Replacements in a nanobody modelled against a Zooshikella carbon storage regulator

The starting design is a nanobody (VHH) of 120 residues that sits against a face built mostly of strands on its target, the carbon storage regulator from Zooshikella. Nothing here rests on measurement, since every structure and every effect is a computed prediction. Residues are numbered sequentially along each chain, not by an antibody scheme.

Target sequence: MLILGRQVGQSLRVGDFRLILRGRNPKDAEITLVYGHRVRIMTVAYTLAFKLGKSITITPYSHRGNEFINERAMNQVNFHIRAPRDVPVIRDEVEAVRSQQST

Starting nanobody: QVQLQESGGGLVQPGGSLRLSCAASGLDFSVYDVSWYRQAPGKERELVATTLSGSGSTQYADSVKGRFTISRDNAKNTVSLQMNSLKPEDTAVYYCNLQGWPPDDGYDYWGQGTQVTVSS

Predicted starting complex, target first:
Amino acid sequence: MLILGRQVGQSLRVGDFRLILRGRNPKDAEITLVYGHRVRIMTVAYTLAFKLGKSITITPYSHRGNEFINERAMNQVNFHIRAPRDVPVIRDEVEAVRSQQST
Amino acid sequence: QVQLQESGGGLVQPGGSLRLSCAASGLDFSVYDVSWYRQAPGKERELVATTLSGSGSTQYADSVKGRFTISRDNAKNTVSLQMNSLKPEDTAVYYCNLQGWPPDDGYDYWGQGTQVTVSS
């Protein structure tokens, strides 16, 4: 299981899926899911899991830090990702750097 | 092996109520979108209500809004459709559907259906 924090506007890739954090509310988050030409906009409640395809399960958690966590960490959604070991999980800022270097 | 079983259908008078249930074996309902569809004789199958994975947000067809309520029970691995103020036009076979994302990969599971008949 992998845990990745995202701020609003950031995304991650899980295999062939992309997850974009669009909004952050007290009890839920707004996300966009992308798979090829398919797009799904949905609201996901913290602590409730959802699936991507047959083998990927994601559970969102609110990270409303305490006073011991820096401001950036306080304003995140933490995605707990269960996926097969051969499924890559890549943050958008890392993927963008690699794509530019490959070109 | 995944199997869906609908129950709770029957004959009811106009204005009556029924509660349909959909139970699954071999999977966990909580991670799927779950929908009720219905098909009346001579008509196309139509979406009635959906409860989405994640937030559990619900959506309803205009023809049933305010009368039907979809709900999940994760402890029982079931989804229910409470149908109130039933009308003759609600007569149909009702189907439970589980759908993963994306929809093209054969993630859809369908029950065999349960008959609802609203007649005086």
């Amino acid at each position: 299981m992998l845990i990745l924090g995202r701020q609003v506007g950031q995304s991650l890739r899980v295999g062939d899926f992309r997850l974009i954090l669009r909004g952050r509310n007290p009890k839920d988050a707004e996300i966009t899911l992308v798979y090829g030409h398919r797009v799904r906009i949905m609201t996901v409640a913290y602590t409730l899991a959802f699936k991507l395809g047959k083998s990927i399960t994601i559970t969102p958690y609110s990270h409303r830090g305490n006073e011991f966590i820096n401001e950036r960490a306080m304003n995140q959604v933490n995605f707990h990702i269960r996926a097969p070991r051969d499924v890559p999980v890549i943050r958008d800022e890392v993927e963008a750097v690699r794509s530019q270097q490959s070109t | 092996q995944v199997q869906l079983q609908e129950s709770g259908g029957g004959l009811v008078q106009p204005g009556g109520s029924l509660r349909l249930s959909c139970a699954a074996s071999g999977l966990d309902f909580s991670v799927y979108d779950v929908s009720w569809y219905r098909q009346a004789p001579g008509k196309e199958r139509e979406l009635v209500a959906t409860t989405l994975s994640g937030s559990g947000s619900t959506q309803y067809a205009d023809s049933v809004k305010g009368r039907f309520t979809i709900s999940r029970d994760n402890a029982k691995n079931t989804v229910s459709l409470q149908m109130n103020s039933l009308k003759p036009e609600d007569t149909a076979v009702y189907y439970c559907n589980l759908q993963g994302w994306p929809p093209d990969d054969g993630y859809d599971y369908w029950g065999q259906g349960t008959q609802v008949t609203v007649s005086s």

All three binding loops reach the target. In CDR1, V31 rests on target A49 and K51, Y32 lies against K51, and D33 forms a salt bridge with target R40. In CDR2, S55 contacts target T43 and hydrogen bonds to its backbone. In CDR3, W101 lies against target F17, L33, R38, V39 and R40 and makes a backbone hydrogen bond with target G53. Further along this loop, P102 meets target F17 and Y35, P103 and D104 engage target R38, and Y107 leans on target K54. Each mutant is made from, and compared with, the working design, meaning the best one so far. Replacements are always in the nanobody.

(1) The mutant S55I, P102A, D105T is predicted to weaken binding. It cannot be placed reliably on the target, so its contacts are unknown. Isoleucine removes the hydroxyl and adds branched bulk where S55 meets the backbone of target T43, while alanine gives up the rigid proline ring that rests on target F17 and Y35. D105 only grazes target Y35 and K54. The first two replacements are plausible causes, but their effects cannot be separated.

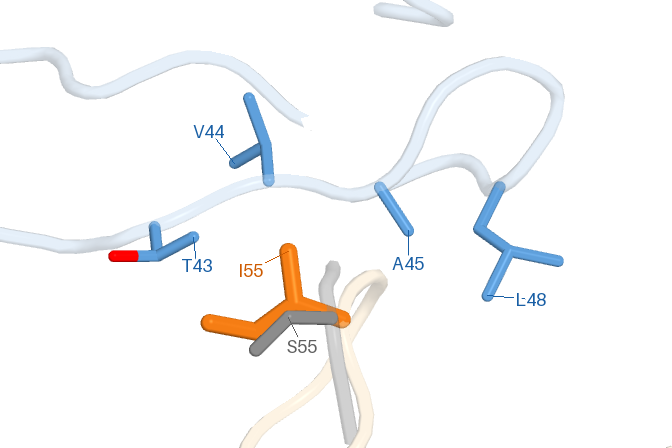
S55I near target T43, V44, A45 and L48, with the mutant laid onto the earlier pose, the old side chain gray, the new one orange and target residues blue. Throughout, dashed lines are the polar contacts of just the one model drawn; the description keeps to bonds found in a majority of the models.

(2) With D33F, D104E and Y107A, predicted affinity decreases. No dependable pose emerges. Phenylalanine cannot replace the salt bridge from D33 to target R40, and alanine removes the ring that leans on target K54. Glutamate keeps the charge that D104 offers target R38 but carries it on a longer chain. Leaving R40 without its acidic partner may contribute, although this combination does not establish it.

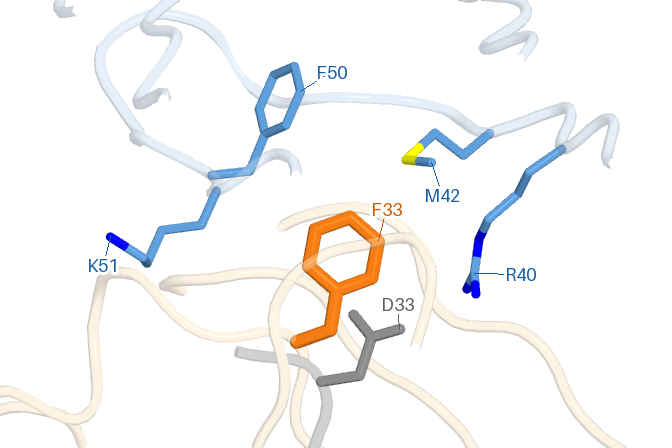
D33F shown with target R40, M42, F50 and K51.

(3) Combining D33Y, S55N and D105T is predicted to be damaging. The model finds no convincing arrangement for this complex. Tyrosine can hydrogen bond but lacks the negative charge that pairs with target R40, and asparagine is polar like serine but needs more room beside target T43. Either could be responsible, and a contribution from the peripheral D105T cannot be excluded.

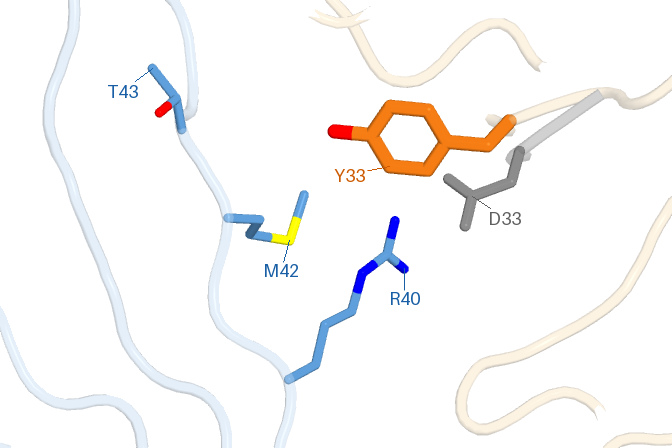
D33Y near target R40, M42 and T43, with the mutant superimposed on the earlier pose.

(4) W101Q alone makes predicted binding weaker. The position of the nanobody becomes uncertain. In the working design, the tryptophan covers target F17 and L33 and lies along the stretch from R38 to R40. Glutamine could in principle keep the backbone bond to target G53, but it offers no broad nonpolar face. This suggests that the patch needs a large ring that can cover hydrophobic residues and lie flat against arginine side chains.

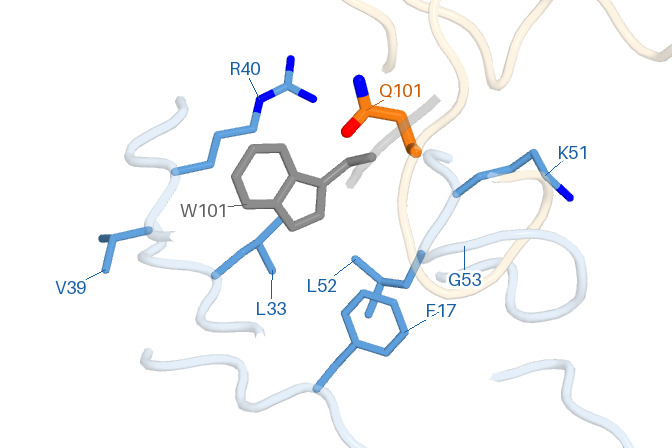
W101Q overlaid on the earlier pose, among target F17, L33, V39, R40, K51, L52 and G53.

(5) The modelled interface deteriorates with D33N, G54V and Y107H. Again the complex has no trustworthy pose. Asparagine keeps roughly the shape of D33 without the charge for target R40, and histidine offers target K54 a smaller, more polar ring. Valine adds bulk where nanobody G54 skims target T43 to A45 and L48 to F50. Every mutant so far that neutralizes D33 fares worse, but each also carries other replacements.

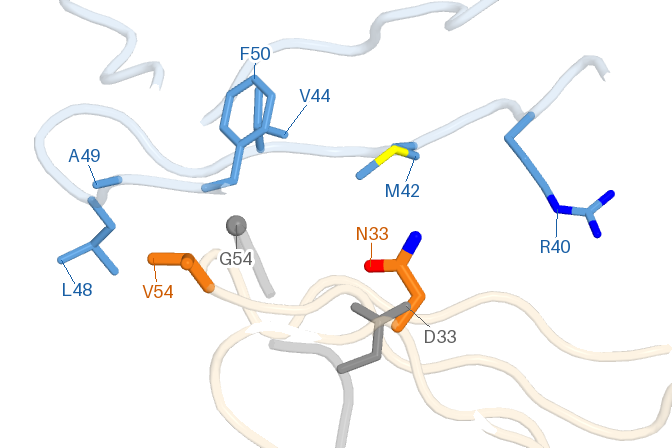
G54V and D33N with target R40, M42, V44, L48, A49 and F50.

(6) The single replacement S55Q is predicted to weaken binding. The mutant does not settle into a credible pose. Serine sits close enough to target T43 for a backbone-to-backbone hydrogen bond, and the longer glutamine probably fits that close approach poorly despite being polar. Limited room in this pose would also be consistent with the isoleucine and asparagine tried here.

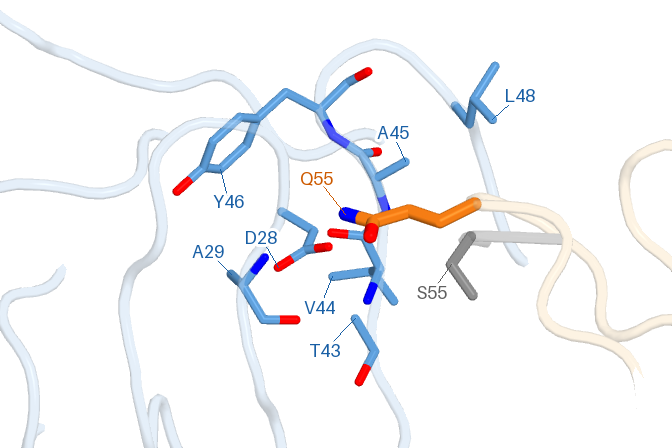
S55Q placed on the earlier pose, near target T43, V44, A45, Y46 and L48.

(7) Y32W is predicted to be tolerated, with binding about the same, and it is not carried forward. Tryptophan lies against target K51 just as tyrosine does. Either ring can apparently cover the hydrocarbon part of the lysine, and the larger one finds no additional partner.

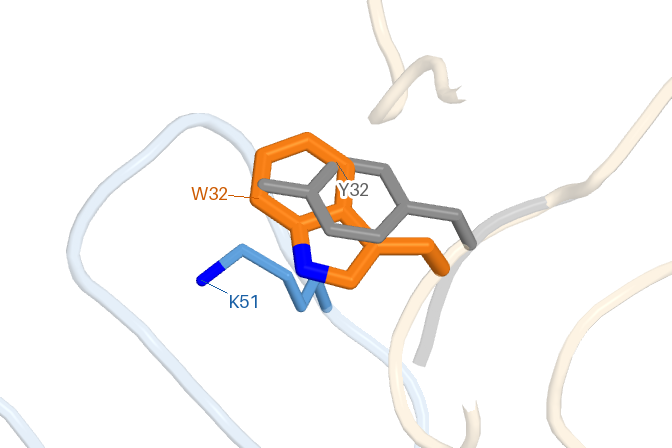
Y32W beside target K51.

(8) For the mutant L52F, G54S, P102A, predicted affinity decreases. Its placement is too uncertain to assign contacts. Nanobody L52 only brushes target R40, and G54 passes lightly over the segment from target T43 to F50, so both replacements add volume near the target surface. P102A again removes the ring that meets target F17 and Y35. Crowding in CDR2 and a looser CDR3 are both possible explanations.

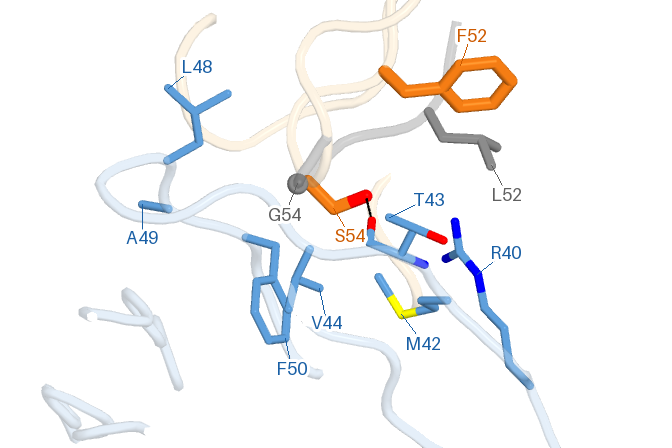
G54S and L52F near target R40, M42, T43, V44, L48, A49 and F50.

(9) P103V is predicted to be damaging. No well-supported pose remains. The proline rests on target R38, and since valine is nonpolar and similar in size, greasy surface alone seems insufficient. Proline also restricts the backbone, so it may shape the turn that presents nanobody W101 and D104 to the target.

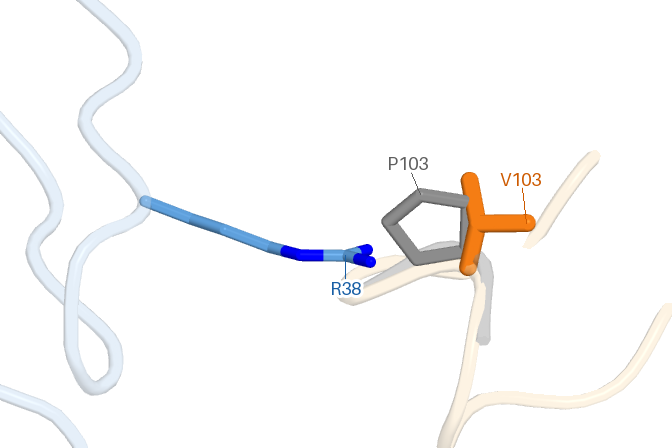
P103V next to target R38.

(10) With Y107D, the modelled interface improves, and this mutant becomes the working design. The tyrosine's contact with target K54 gives way to a salt bridge between D107 and target K51, which suits an edge of the site lined with lysines. Other contacts appear as well: nanobody V31 reaches target F50, Y32 hydrogen bonds to target K51, and nanobody G54 forms a backbone bond with target A45. The benefit probably combines the new charge pair with closer seating of CDR1 and CDR2.

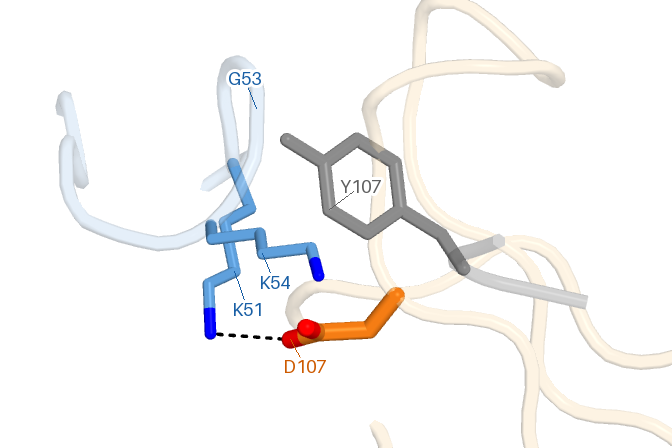
Y107D with target K51, G53 and K54.

(11) Together, V31F, G54S and D107V make predicted binding stronger, and all three enter the working design. The nanobody shifts on the target. Whereas V31 lay on target A49, F50 and K51, F31 sits among target L33, M42, F50 and L52, a hydrophobic cluster well suited to an aromatic ring, and its backbone hydrogen bonds to target R40. Nanobody G26 gains a backbone bond with target A49, and nanobody D28 now rests on target A45 and bonds to its backbone.

Several earlier contacts are given up. Nanobody S54 merely grazes target I41, without the bond that glycine made to A45, and V107 trades the salt bridge for contact with target K54. Y32 loses its previous contacts with target K51, and S55 loses its backbone bond with target T43. The interface thus moves from CDR2 toward CDR1. Burial of F31 is a plausible driver, though this mutant does not isolate it.

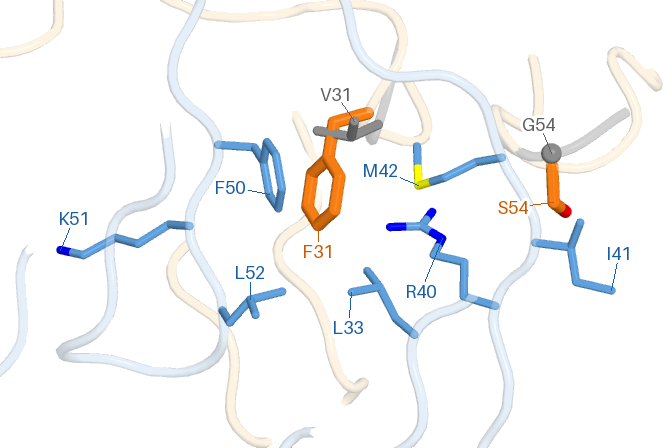
V31F and G54S with target L33, R40, I41, M42, F50, K51 and L52, the old nanobody laid onto the new pose.

(12) The combination D28N, F31V, W101F is predicted to be severely damaging. The model can no longer position the nanobody with any certainty. Valine withdraws the ring from the cluster around target M42 and F50. Phenylalanine shrinks the surface that W101 spreads over target F17, L33, Y35, R38, R40 and L52, and asparagine removes the charge from nanobody D28, beside target A45, L48 and A49. Reducing both large hydrophobic side chains at once probably matters, but the share of each replacement is unknown.

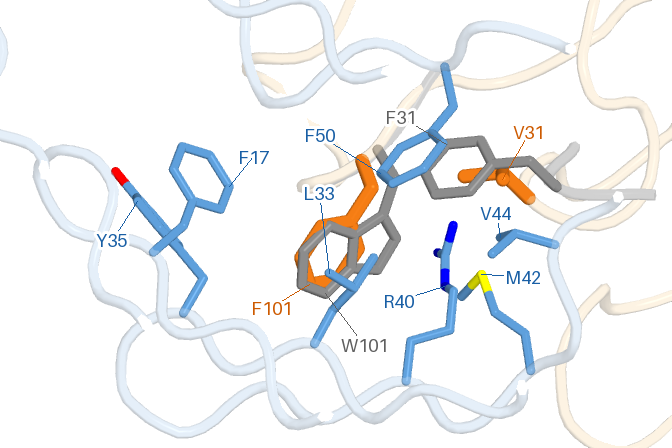
W101F and F31V among target F17, L33, Y35, R40, M42, V44 and F50.

(13) S30G, S55G and D105S together are predicted to be advantageous and are carried into the working design. All three lie at the margins. Nanobody G30 only brushes target M42, position 55 has no steady contact before or after, and S105 grazes target Y35, G53 and K54 as the aspartate did. Nanobody D28 even stops resting on target A45, although it keeps the hydrogen bond. The contacts do not explain the improvement.

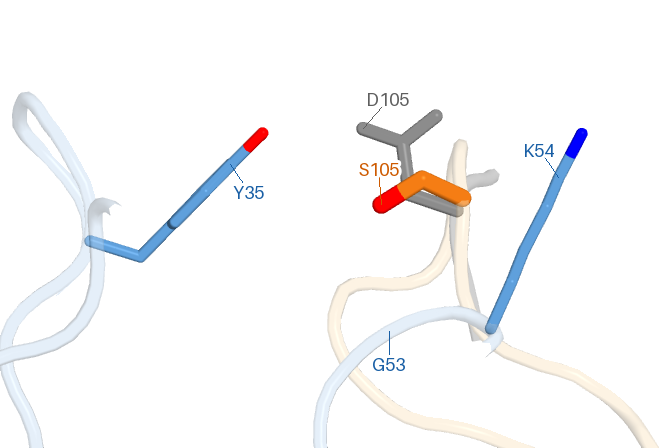
D105S near target Y35, G53 and K54.

(14) With F31V alone, predicted affinity decreases sharply. The pose shifts, and valine lies on target A49 with a backbone bond to K51 instead of occupying the cluster of target L33, M42, F50 and L52. Nanobody G26 loses its bond to target A49, and nanobody D28 loses its hold on target A45 and L48. New contacts from Y32 to target K51, S54 to target V44 and W101 to target V34 do not compensate. This reversal isolates position 31 and suggests that the buried ring also holds the neighboring part of CDR1 in register.

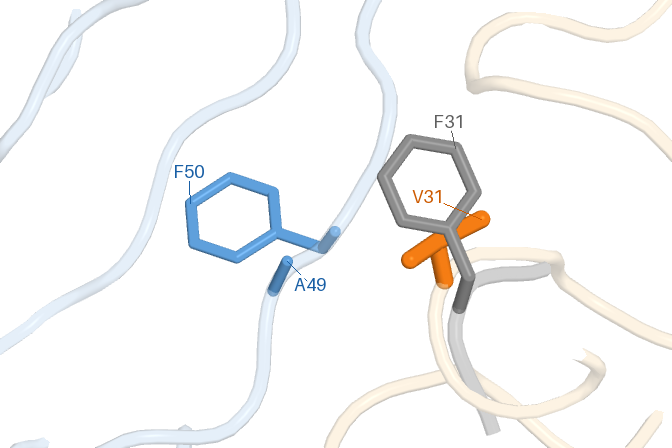
F31V with target A49 and F50, the old nanobody superimposed on the new pose.

(15) D28W is predicted to weaken binding greatly. Tryptophan does lie against target A45 and L48, but the aspartate's hydrogen bonds to the backbone of A45 and A49 disappear, along with the bond from nanobody G26 to A49. The site appears to favor a compact polar residue that lets the two backbones meet, and added nonpolar surface is a poor substitute.

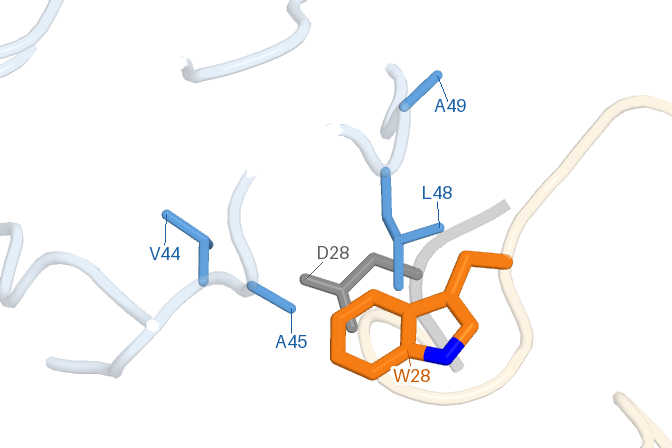
D28W beside target V44, A45, L48 and A49.

(16) Predicted binding is far weaker with Y32L. No reliable pose is obtained. In the working design, Y32 hydrogen bonds to the backbone of target K51, and leucine has neither a polar group nor a flat ring. Since tryptophan was tolerated in the starting pose, an aromatic side chain able to hydrogen bond may be what this position needs, although the two replacements are tested in different settings.

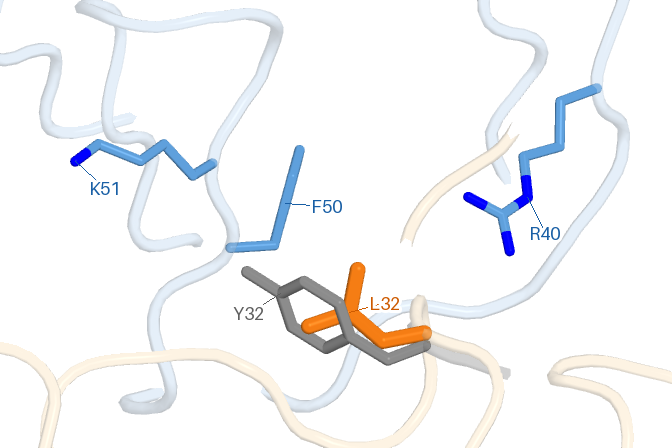
Y32L laid onto the earlier pose, near target R40, F50 and K51.

(17) The modelled interface deteriorates markedly with L27Y, D28F and P102S. The mutant's position on the target is unresolved. Tyrosine enlarges a residue that only skims target L48 and A49, and serine removes the proline ring from target F17 and Y35. Phenylalanine puts a bulky ring where nanobody D28 bonds to the target backbone. The result agrees with D28W, but the other replacements may add to the loss.

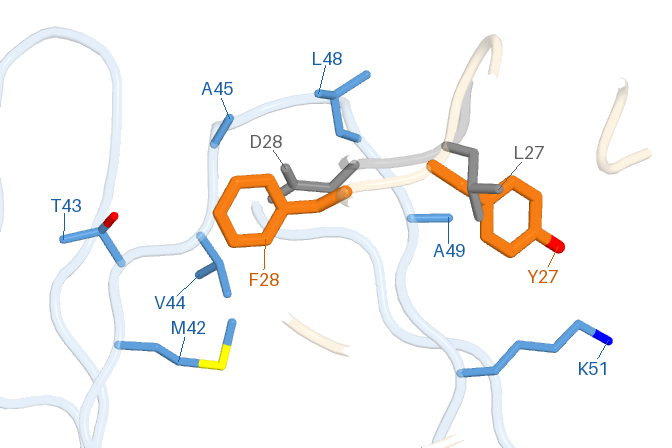
D28F and L27Y with target M42, T43, V44, A45, L48, A49 and K51.

The best design overall is mutant 13, which differs from the start by S30G, V31F, G54S, S55G, D105S and Y107V. Its interface is modelled with confidence, and its predicted binding is far stronger than that of the starting design.

Final nanobody: QVQLQESGGGLVQPGGSLRLSCAASGLDFGFYDVSWYRQAPGKERELVATTLSSGGSTQYADSVKGRFTISRDNAKNTVSLQMNSLKPEDTAVYYCNLQGWPPDSGVDYWGQGTQVTVSS

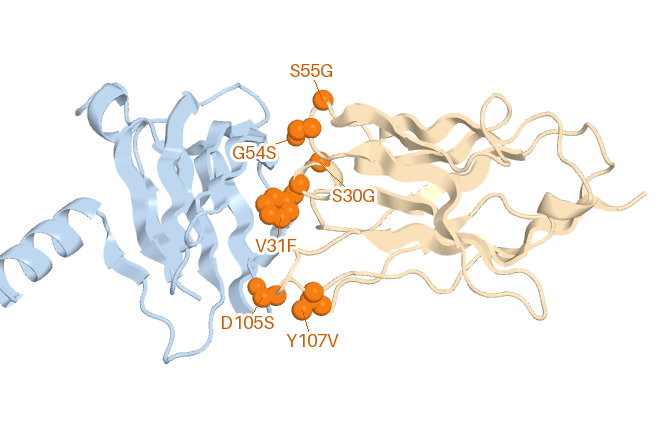
The whole final complex, with the target pale blue, the nanobody pale orange and side chains that differ from the start as orange spheres.

The predictions favor a binder that covers two adjoining hydrophobic patches with aromatic rings: F31 among target L33, M42, F50 and L52, and W101 across target F17, L33, Y35, R40 and L52. Around these, they favor hydrogen bonds to the target backbone, from G26 and a compact D28 to the region of target A45 to A49, from Y32 to target K51, and from the backbone of W101 to target G53. Nanobody P102 and P103 rest on target F17, Y35 and R38 and probably keep CDR3 in shape, with the clearer evidence for P103.

Acidic residues suit the target's arginines, with D33 paired to R40 and D104 to R38, although neither is tested alone. Nanobody S53 adds a hydrogen bond to target R40, and framework N77 rests on target L48. Position 107 is more adaptable, since aspartate and valine each appear in an improved design, and small residues serve at the marginal positions 30, 55 and 105. The predictions argue against shrinking F31, exchanging the rings of W101 or Y32 for nonaromatic side chains, relaxing P103, and adding bulk where the backbones approach closely, as at position 28 in the final pose and position 55 in the starting one.